The binder in this tutorial covers a mixed surface on the polymerase beta nucleotidyltransferase domain-containing protein from the FCB group: a helix bearing both nonpolar and charged side chains, a neighbouring strand, and the loops around them.

Target sequence: MALCIEDNHLEAVQRILNLHFEGMEVWAHGSRVTGVDLTPETELELVAISERPLSFEVMTAVEKAFVDSGLPFRVDIMDWAKLPESLQKQIKKEHVVVQAAAEQ

The starting design is a helical minibinder of 94 residues: MSHEKIKEKTKEYGIENLKKAKKYFGLSEEQVQGKVKALKKIVDEAFKILKNETDVSKIFRLLGKKAYKTDGTVLIALVITKQQVMLDVDKENQ

Computed backbone of the complex, before any changes:
């Protein structure tokens, strides 16, 4: 399953994720994964695969970085640890890994 | 959770998150109050368009679209607010 995103935009996204979520796995889900109803402005939906809730400060900082990035679409990041199990199961079924977890 | 209660919680959490984010954006109190006005307007507009809607993801997709065109700080506050509202809706459905 491939992520529907231009290569240069994906590179920018991955640079920001590496800076703010170093070593943490991040998945894309939603419209850019399913390929349904896409436009250049369709949001990129991400989930940071956290084991414990991420702080307000971390989430604010990463969202600010995406707002400041100049990407033509907004980036919506969810905190895995705060998701209901039903949504976790849905996302597990249909996602693309955008940043792999760091090895020990 | 009803359409009206989701709207109320969205404003409540959104305003709280704007106030928390004041230091991260270097905002004066006056700038924060201006952004609170903008957030309230965006929420009112979106909930009017999505009459009777209770799907949080659909609601916040429209809120994000409106905020992205208007104010990046409001957008950031609403992205954080989305998860808070999702958790409250999930709790109420238990």
């Amino acid at each position: 399953m491939a992520l529907c995103i231009e290569d240069n935009h994906l590179e920018a996204v991955q640079r920001i994720l590496n800076l703010h979520f170093e070593g943490m796995e991040v998945w894309a889900h939603g419209s850019r994964v399913t390929g349904v109803d896409l436009t250049p402005e369709t949001e990129l939906e991400l989930v940071a695969i956290s084991e414990r809730p991420l702080s307000f400060e971390v989430m604010t900082a990463v969202e600010k970085a995406f707002v400041d990035s100049g990407l033509p679409f907004r980036v919506d990041i969810m905190d895995w640890a705060k998701l209901p199990e039903s949504l976790q199961k849905q996302i597990k079924k249909e996602h693309v890994v955008v940043q792999a977890a760091a090895e020990q | 959770m009803s359409h009206e209660k989701i709207k109320e919680k969205t404003k409540e959490y959104g305003i709280e998150n704007l106030k928390k984010a004041k230091k991260y954006f270097g905002l004066s109190e006056e700038q924060v109050q201006g952004k609170v006005k903008a957030l309230k307007k965006i929420v009112d507009e979106a909930f009017k368009i999505l009459k009777n809607e209770t799907d949080v993801s659909k609601i916040f997709r429209l809120l994000g679209k409106k905020a992205y065109k208007t104010d990046g700080t409001v957008l950031i506050a609403l992205v954080i607010t989305k998860q808070q509202v999702m958790l409250d809706v999930d709790k109420e459905n238990q």

Each step edits the binder and compares the variant with the working design, meaning the best one so far. All structures and all verdicts on binding are computed, not measured.

## Step 1: Leu75Lys

What effect does Leu75Lys, in the binder's fourth helix, have on affinity for the target?

Result: No discernible effect is predicted. Leucine rests against target Arg74. Lysine keeps that contact, reaches target Val67, forms a salt bridge with target Glu63 and hydrogen-bonds to the backbone of target Val75. The cost of partly burying a charge may cancel these additions. Leu75 stays.

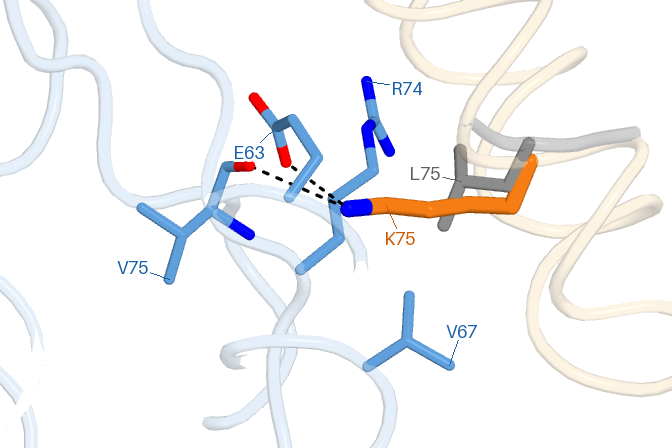
Leu75Lys beside target Glu63, Val67, Arg74 and Val75, with the old side chain in gray, the new one in orange and target residues in blue. In every panel, a dashed line is a polar contact in that particular model; the text follows the consensus of the predictions, so the two can differ.

## Step 2: Ile80His

Should Ile80His, also in the fourth helix, be considered a gain-of-binding variant?

Result: Yes, it is predicted to gain binding. Isoleucine touches only target Phe56. Histidine retains that contact, lies against target Glu63 and hydrogen-bonds to target Thr60 and Glu63, although binder Arg61 loses its backbone hydrogen bond to target Arg74. A compact ring with polar nitrogens seems well suited to a spot where aromatic and polar groups meet. His80 enters the working design.

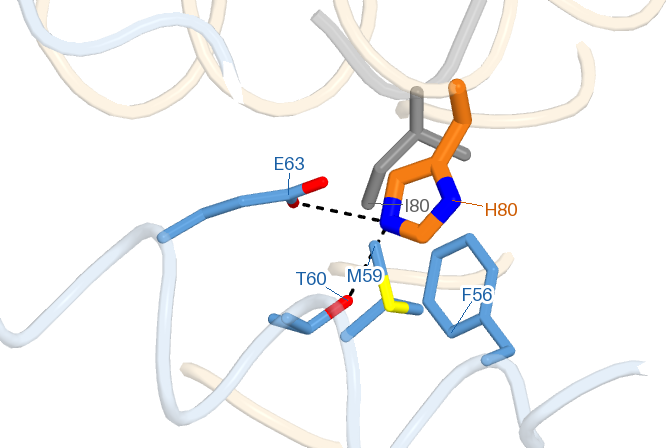
Ile80His with target Phe56, Met59, Thr60 and Glu63.

## Step 3: Asn17Phe

Does Asn17Phe, in the binder's first helix, do anything to binding at all?

Result: Yes, it greatly weakens predicted binding. Both side chains touch target Phe56, but with phenylalanine present, binder His80 no longer does. Binder Val79 and Gln83 also lose packing, while binder Arg61 and Lys82 gain contacts. The added ring may disturb how the fourth helix sits. Asn17 stays.

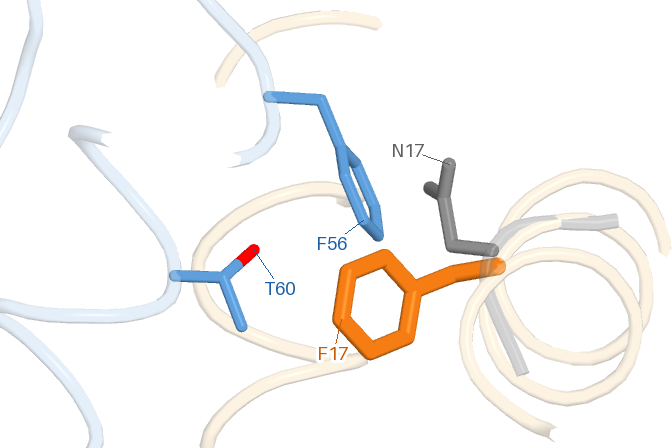
Asn17Phe with target Phe56 and Thr60.

## Step 4: Lys20Leu

How does Lys20Leu, one turn along the first helix, affect affinity?

Result: Predicted affinity is about the same. Leucine leans on target Phe56 as lysine did, and binder Tyr24 now touches that ring too. Lysine has a long hydrocarbon stem, which probably already supplies the nonpolar surface needed here. The working design keeps Lys20.

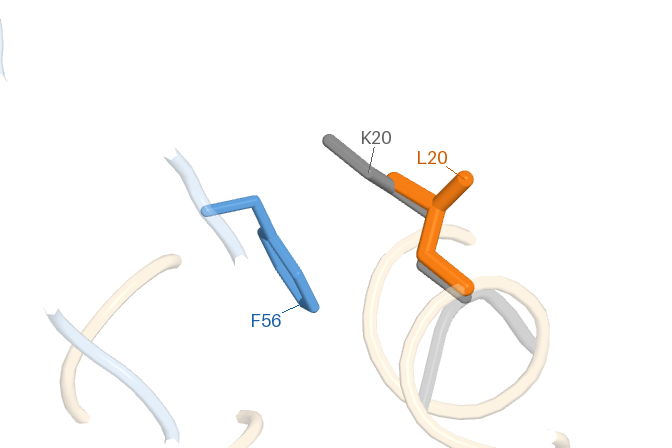
Lys20Leu next to target Phe56.

## Step 5: Tyr68Phe

Does Tyr68Phe, in the binder's third helix, count as a gain of binding?

Result: Yes, a gain is predicted. Tyrosine hydrogen-bonds to the backbone of target Leu71 and touches target Arg74. Without the hydroxyl, that bond disappears and the ring lies along target Pro72, Phe73 and Arg74. One reading is that the hydroxyl held the ring in a less favorable position on this loop. Phe68 is carried forward with His80.

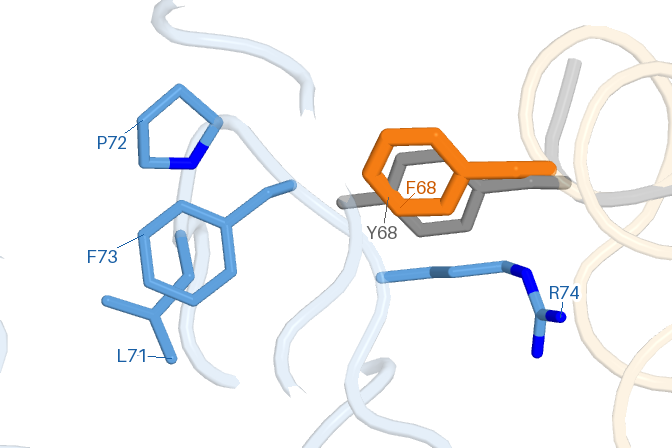
Tyr68Phe with target Leu71, Pro72, Phe73 and Arg74.

## Step 6: Gln83Glu

Does Gln83Glu, in the fourth helix, make any difference to binding?

Result: Not really, it is modelled as neutral. Glutamate preserves glutamine's hydrogen bond to the backbone of target Asp79 but gives up packing against target Met78 and Asp79. Either side chain can accept a hydrogen bond, which may be what matters most here. Gln83 stays.

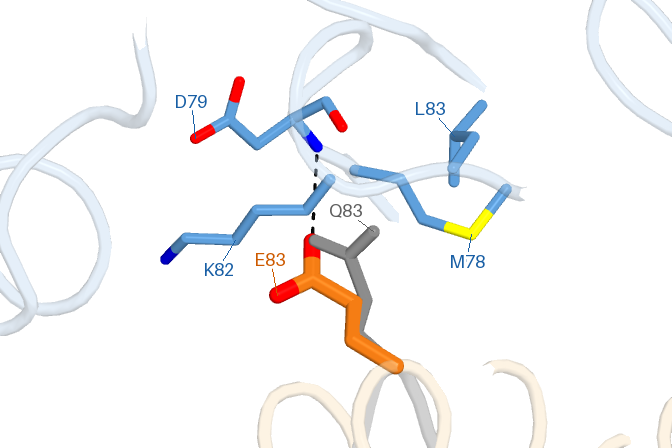
Gln83Glu with target Met78, Asp79, Lys82 and Leu83.

## Step 7: His80Tyr

What happens to affinity with His80Tyr, in the fourth helix?

Result: Predicted affinity falls sharply. Histidine touches target Phe56, Met59 and Glu63, and hydrogen-bonds to target Thr60 and Glu63. Tyrosine still packs there and bonds to target Thr60 and the backbone of target Phe56, but it loses Glu63 entirely. Binder Asn17 and Tyr24 also lose contacts, suggesting that the longer ring fits poorly. His80 stays.

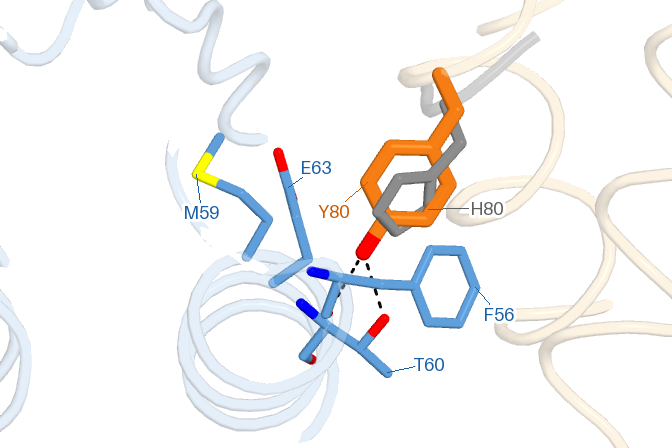
His80Tyr with target Phe56, Met59, Thr60 and Glu63.

## Step 8: Ile76Gln

Is Ile76Gln, early in the fourth helix, a gain-of-binding variant?

Result: No, a large loss is predicted. Isoleucine sits against Glu63, Lys64 and Val67 on the target helix. Glutamine keeps the first two but loses Val67, and binder Tyr24 parts from target Thr60. Valine and the stems of the charged residues probably form a greasy patch that suits an amide badly. Ile76 stays.

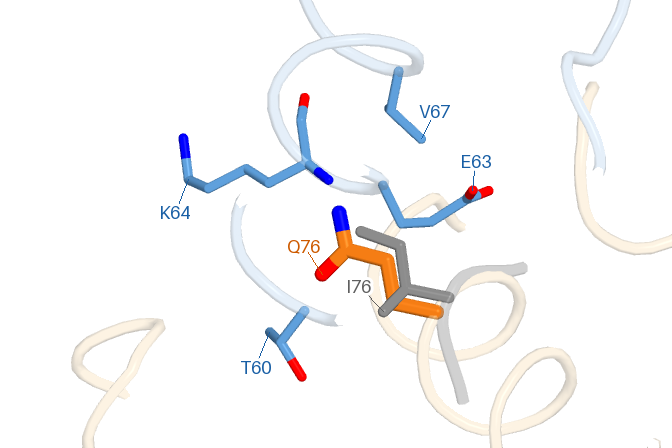
Ile76Gln with target Thr60, Glu63, Lys64 and Val67.

## Step 9: Gly64Tyr

Does Gly64Tyr, in the third helix, change binding at all?

Result: Yes, it is predicted to weaken it. Glycine only grazes target Arg74. Tyrosine presses against that residue, but binder Phe68, one turn away, loses its contacts with target Pro72, Phe73 and Arg74. Filling the apparent gap seems to displace a useful neighbour. Gly64 stays.

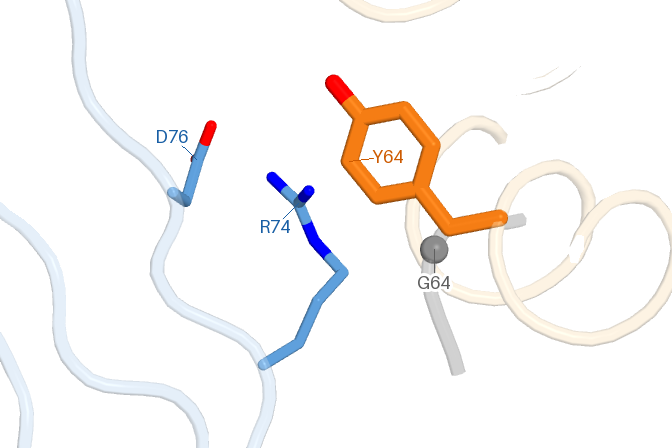
Gly64Tyr with target Arg74 and Asp76.

## Step 10: Phe25Arg

What is the effect of Phe25Arg, in the first helix, on affinity?

Result: Computed affinity decreases greatly. Phenylalanine covers target Thr60 and Lys64, whereas arginine hardly reaches either. Binder Tyr24 loses target Thr60, and binder Ile76 trades target Val67 for Thr60. Lost nonpolar packing is a likely cause, perhaps compounded by a positive charge near the target's lysine. Phe25 stays.

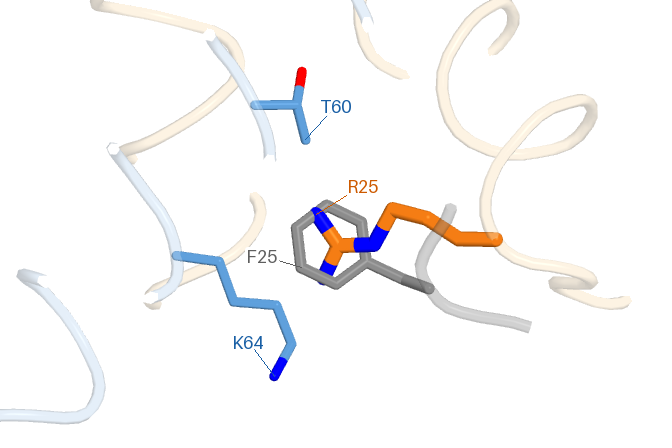
Phe25Arg with target Thr60 and Lys64, the old binder laid onto the new pose.

## Step 11: Val79Tyr

Should Val79Tyr, in the fourth helix, be classed as a gain of binding?

Result: Yes, it gains predicted binding. Valine touches only target Glu63. Tyrosine keeps that contact and extends to Val75 and Asp76 on the target strand, hydrogen-bonding to the Val75 backbone. Spanning helix and strand apparently outweighs the loss of a salt bridge between binder Arg61 and target Glu43. Tyr79 joins Phe68 and His80 in the working design.

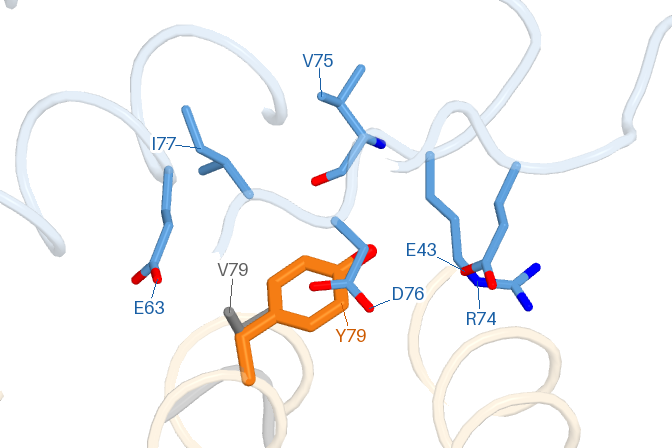
Val79Tyr with target Glu43, Glu63, Arg74, Val75, Asp76 and Ile77.

## Step 12: Phe68Leu

Does Phe68Leu, in the third helix, do anything to binding?

Result: Yes, modelled binding weakens. Phenylalanine lies along target Pro72, Phe73 and Arg74, while leucine reaches only Arg74. The smaller side chain covers less of the loop and has no polar group with which to compensate, which may explain the loss. Phe68 stays.

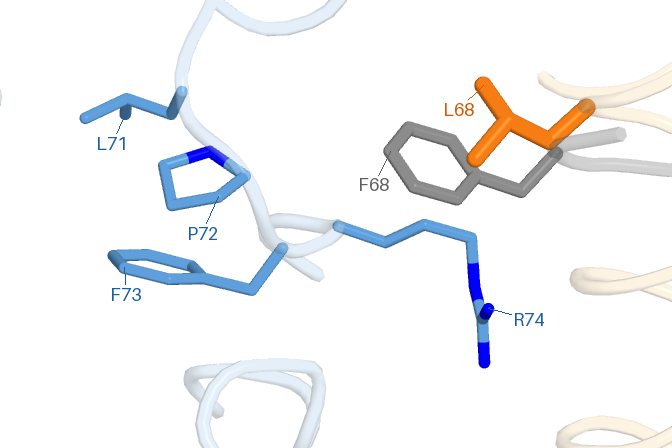
Phe68Leu with target Leu71, Pro72, Phe73 and Arg74.

## Step 13: Met86Leu

How does affinity respond to Met86Leu, late in the fourth helix?

Result: No clear change is predicted. Methionine touches target Leu87, and leucine touches target Pro84 instead, while binder Arg61 regains its salt bridge with target Glu43. This looks like an even exchange of nonpolar contacts. The working design keeps Met86.

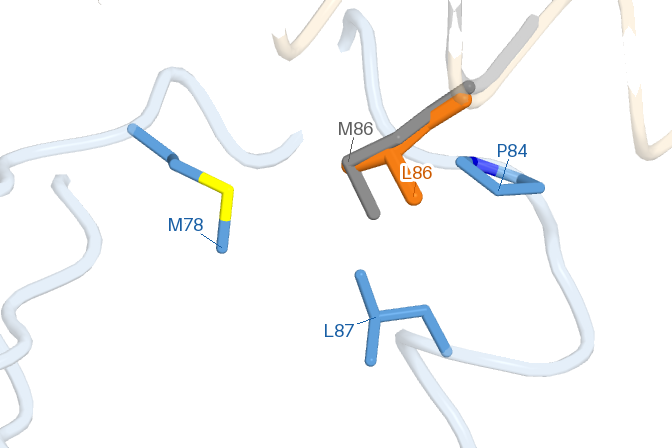
Met86Leu with target Met78, Pro84 and Leu87.

## Step 14: Asp90Ser

Is Asp90Ser, near the end of the fourth helix, a gain-of-binding variant?

Result: No, it is predicted to be neutral. Serine rests on target Pro84 as aspartate did, so the charge seems dispensable here. Binder Tyr79 loses contact with target Glu63, and binder Leu87 with target Pro84, without evident cost. Asp90 stays.

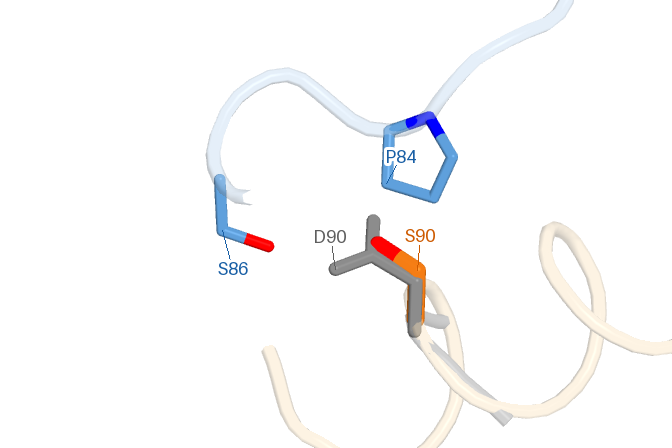
Asp90Ser with target Pro84 and Ser86.

## Step 15: His80Trp

Does His80Trp, in the fourth helix, have any effect on binding?

Result: Yes, predicted binding is much weaker. Tryptophan lies against target Ser55, Phe56 and Met59, but makes neither of histidine's hydrogen bonds to target Thr60 and Glu63. The double ring is probably too bulky to bring its nitrogen to these partners. His80 stays.

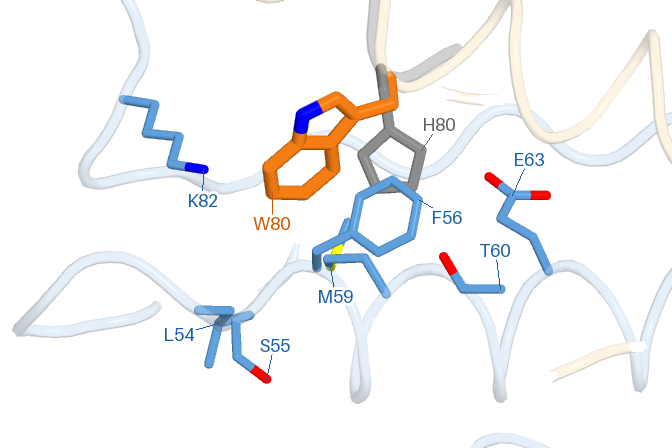
His80Trp with target Ser55, Phe56, Met59, Thr60 and Glu63.

## Step 16: Phe68Gln

What does Phe68Gln, in the third helix, do to affinity?

Result: Computed affinity is about the same. Glutamine gives up target Pro72 and Phe73 but stays against target Arg74 and hydrogen-bonds to it, while binder Tyr79 loses its packing against target Val75. The new bond may supply the compensation that leucine lacked. The working design keeps Phe68.

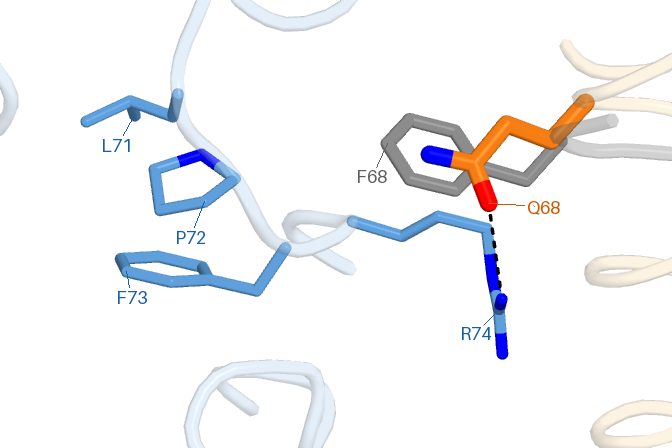
Phe68Gln with target Leu71, Pro72, Phe73 and Arg74.

## Step 17: Lys82Pro

Should Lys82Pro, midway along the fourth helix, be considered a gain of binding?

Result: No, it is predicted to lose binding heavily. Lysine forms a salt bridge with target Asp76, whereas proline makes no lasting target contact. Binder Gln83 loses its hydrogen bond to target Asp79, and binder Phe68 and Leu87 lose packing. Proline lacks the backbone hydrogen that a helix relies on, so distortion may add to the damage. Lys82 stays.

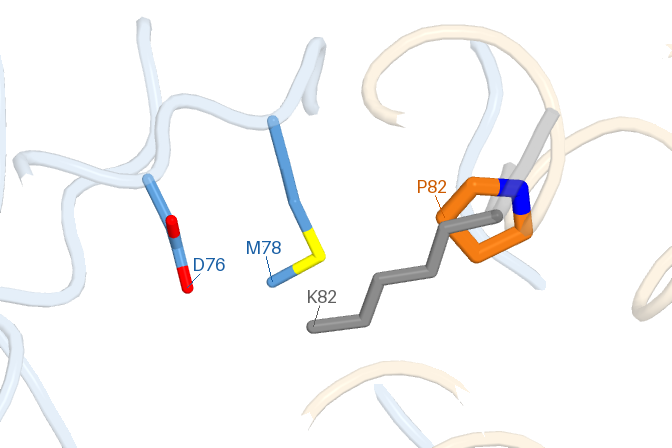
Lys82Pro with target Asp76 and Met78.

## Step 18: His80Tyr

With Tyr79 now beside it on the binder, does His80Tyr alter binding?

Result: Yes, it again weakens predicted binding greatly. Tyrosine touches target Phe56 and Met59 and bonds to the Phe56 backbone, but histidine's hydrogen bonds to target Thr60 and Glu63 are gone. Each larger ring tried here loses Glu63, which suggests that this partner matters. His80 stays.

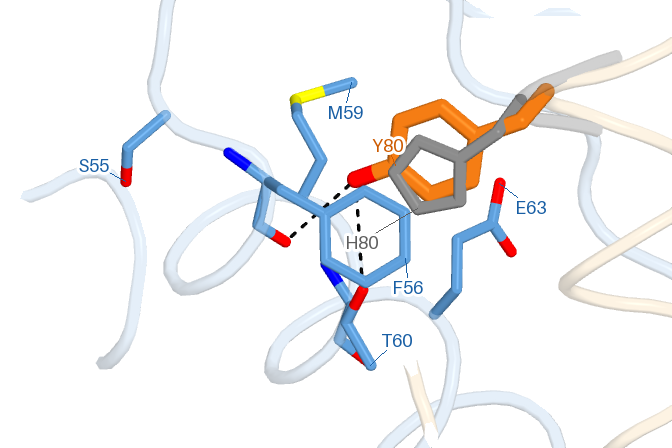
His80Tyr with target Ser55, Phe56, Met59, Thr60 and Glu63.

## Step 19: Lys82Leu

How does Lys82Leu, in the fourth helix, affect affinity?

Result: Predicted affinity decreases. Leucine cannot replace the salt bridge with target Asp76 and only brushes target Met78. Binder Arg61 and Tyr79 gain polar contacts, but binder Phe68, Leu75 and Tyr79 lose packing. Since leucine suits helices, this loss, milder than with proline, suggests that the charge pair itself contributes. Lys82 stays.

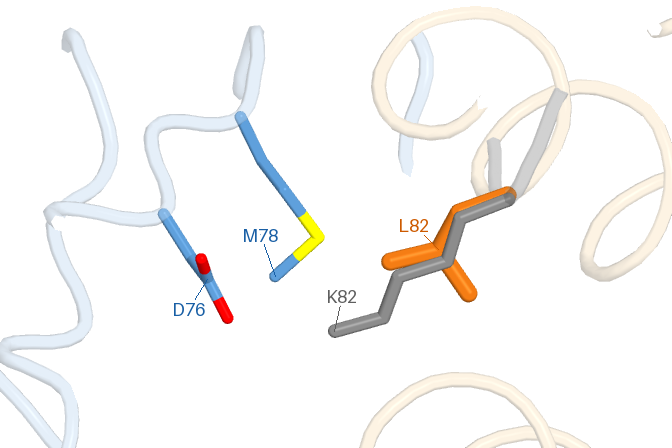
Lys82Leu with target Asp76 and Met78.

## The final design

The best design of the series carries Tyr68Phe/Val79Tyr/Ile80His and is predicted to bind far better than the start.

Final sequence: MSHEKIKEKTKEYGIENLKKAKKYFGLSEEQVQGKVKALKKIVDEAFKILKNETDVSKIFRLLGKKAFKTDGTVLIALYHTKQQVMLDVDKENQ

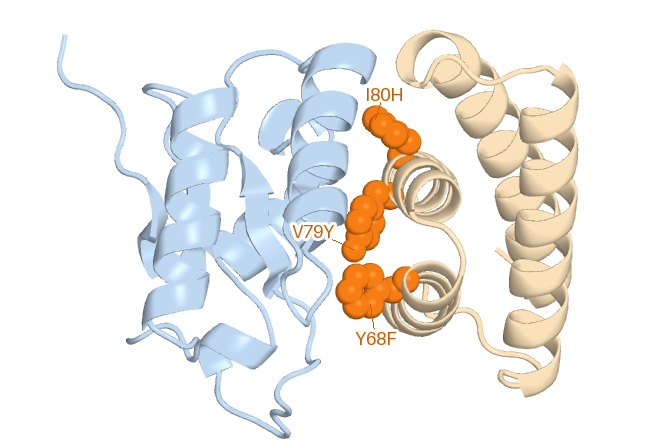
The final complex, with the target in pale blue, the binder in pale orange and the side chains that differ from the start as orange spheres.

## What this target wants

The predictions favor an interface centred on the binder's fourth helix. Facing the target helix, they favor nonpolar Ile76 against target Val67 and compact His80 bonded to target Thr60 and Glu63. Toward the target strand, they favor Tyr79 reaching the backbone of target Val75 and a positive Lys82 paired with target Asp76.

On the flanks, they favor binder Phe25 over target Thr60 and Lys64, and a residue at binder position 68 that either covers the target loop, as phenylalanine does, or hydrogen-bonds to target Arg74, as glutamine does. Binder positions 20, 75, 83, 86 and 90 each tolerate the one alternative tried.

In the binder, the predictions argue against larger rings at 80, aromatic bulk at 17 and 64, polar replacements at 25 and 76, leucine at 68, and loss of the lysine at 82, especially to proline. Extra contacts alone do not ensure a predicted gain, so weigh each against what it displaces.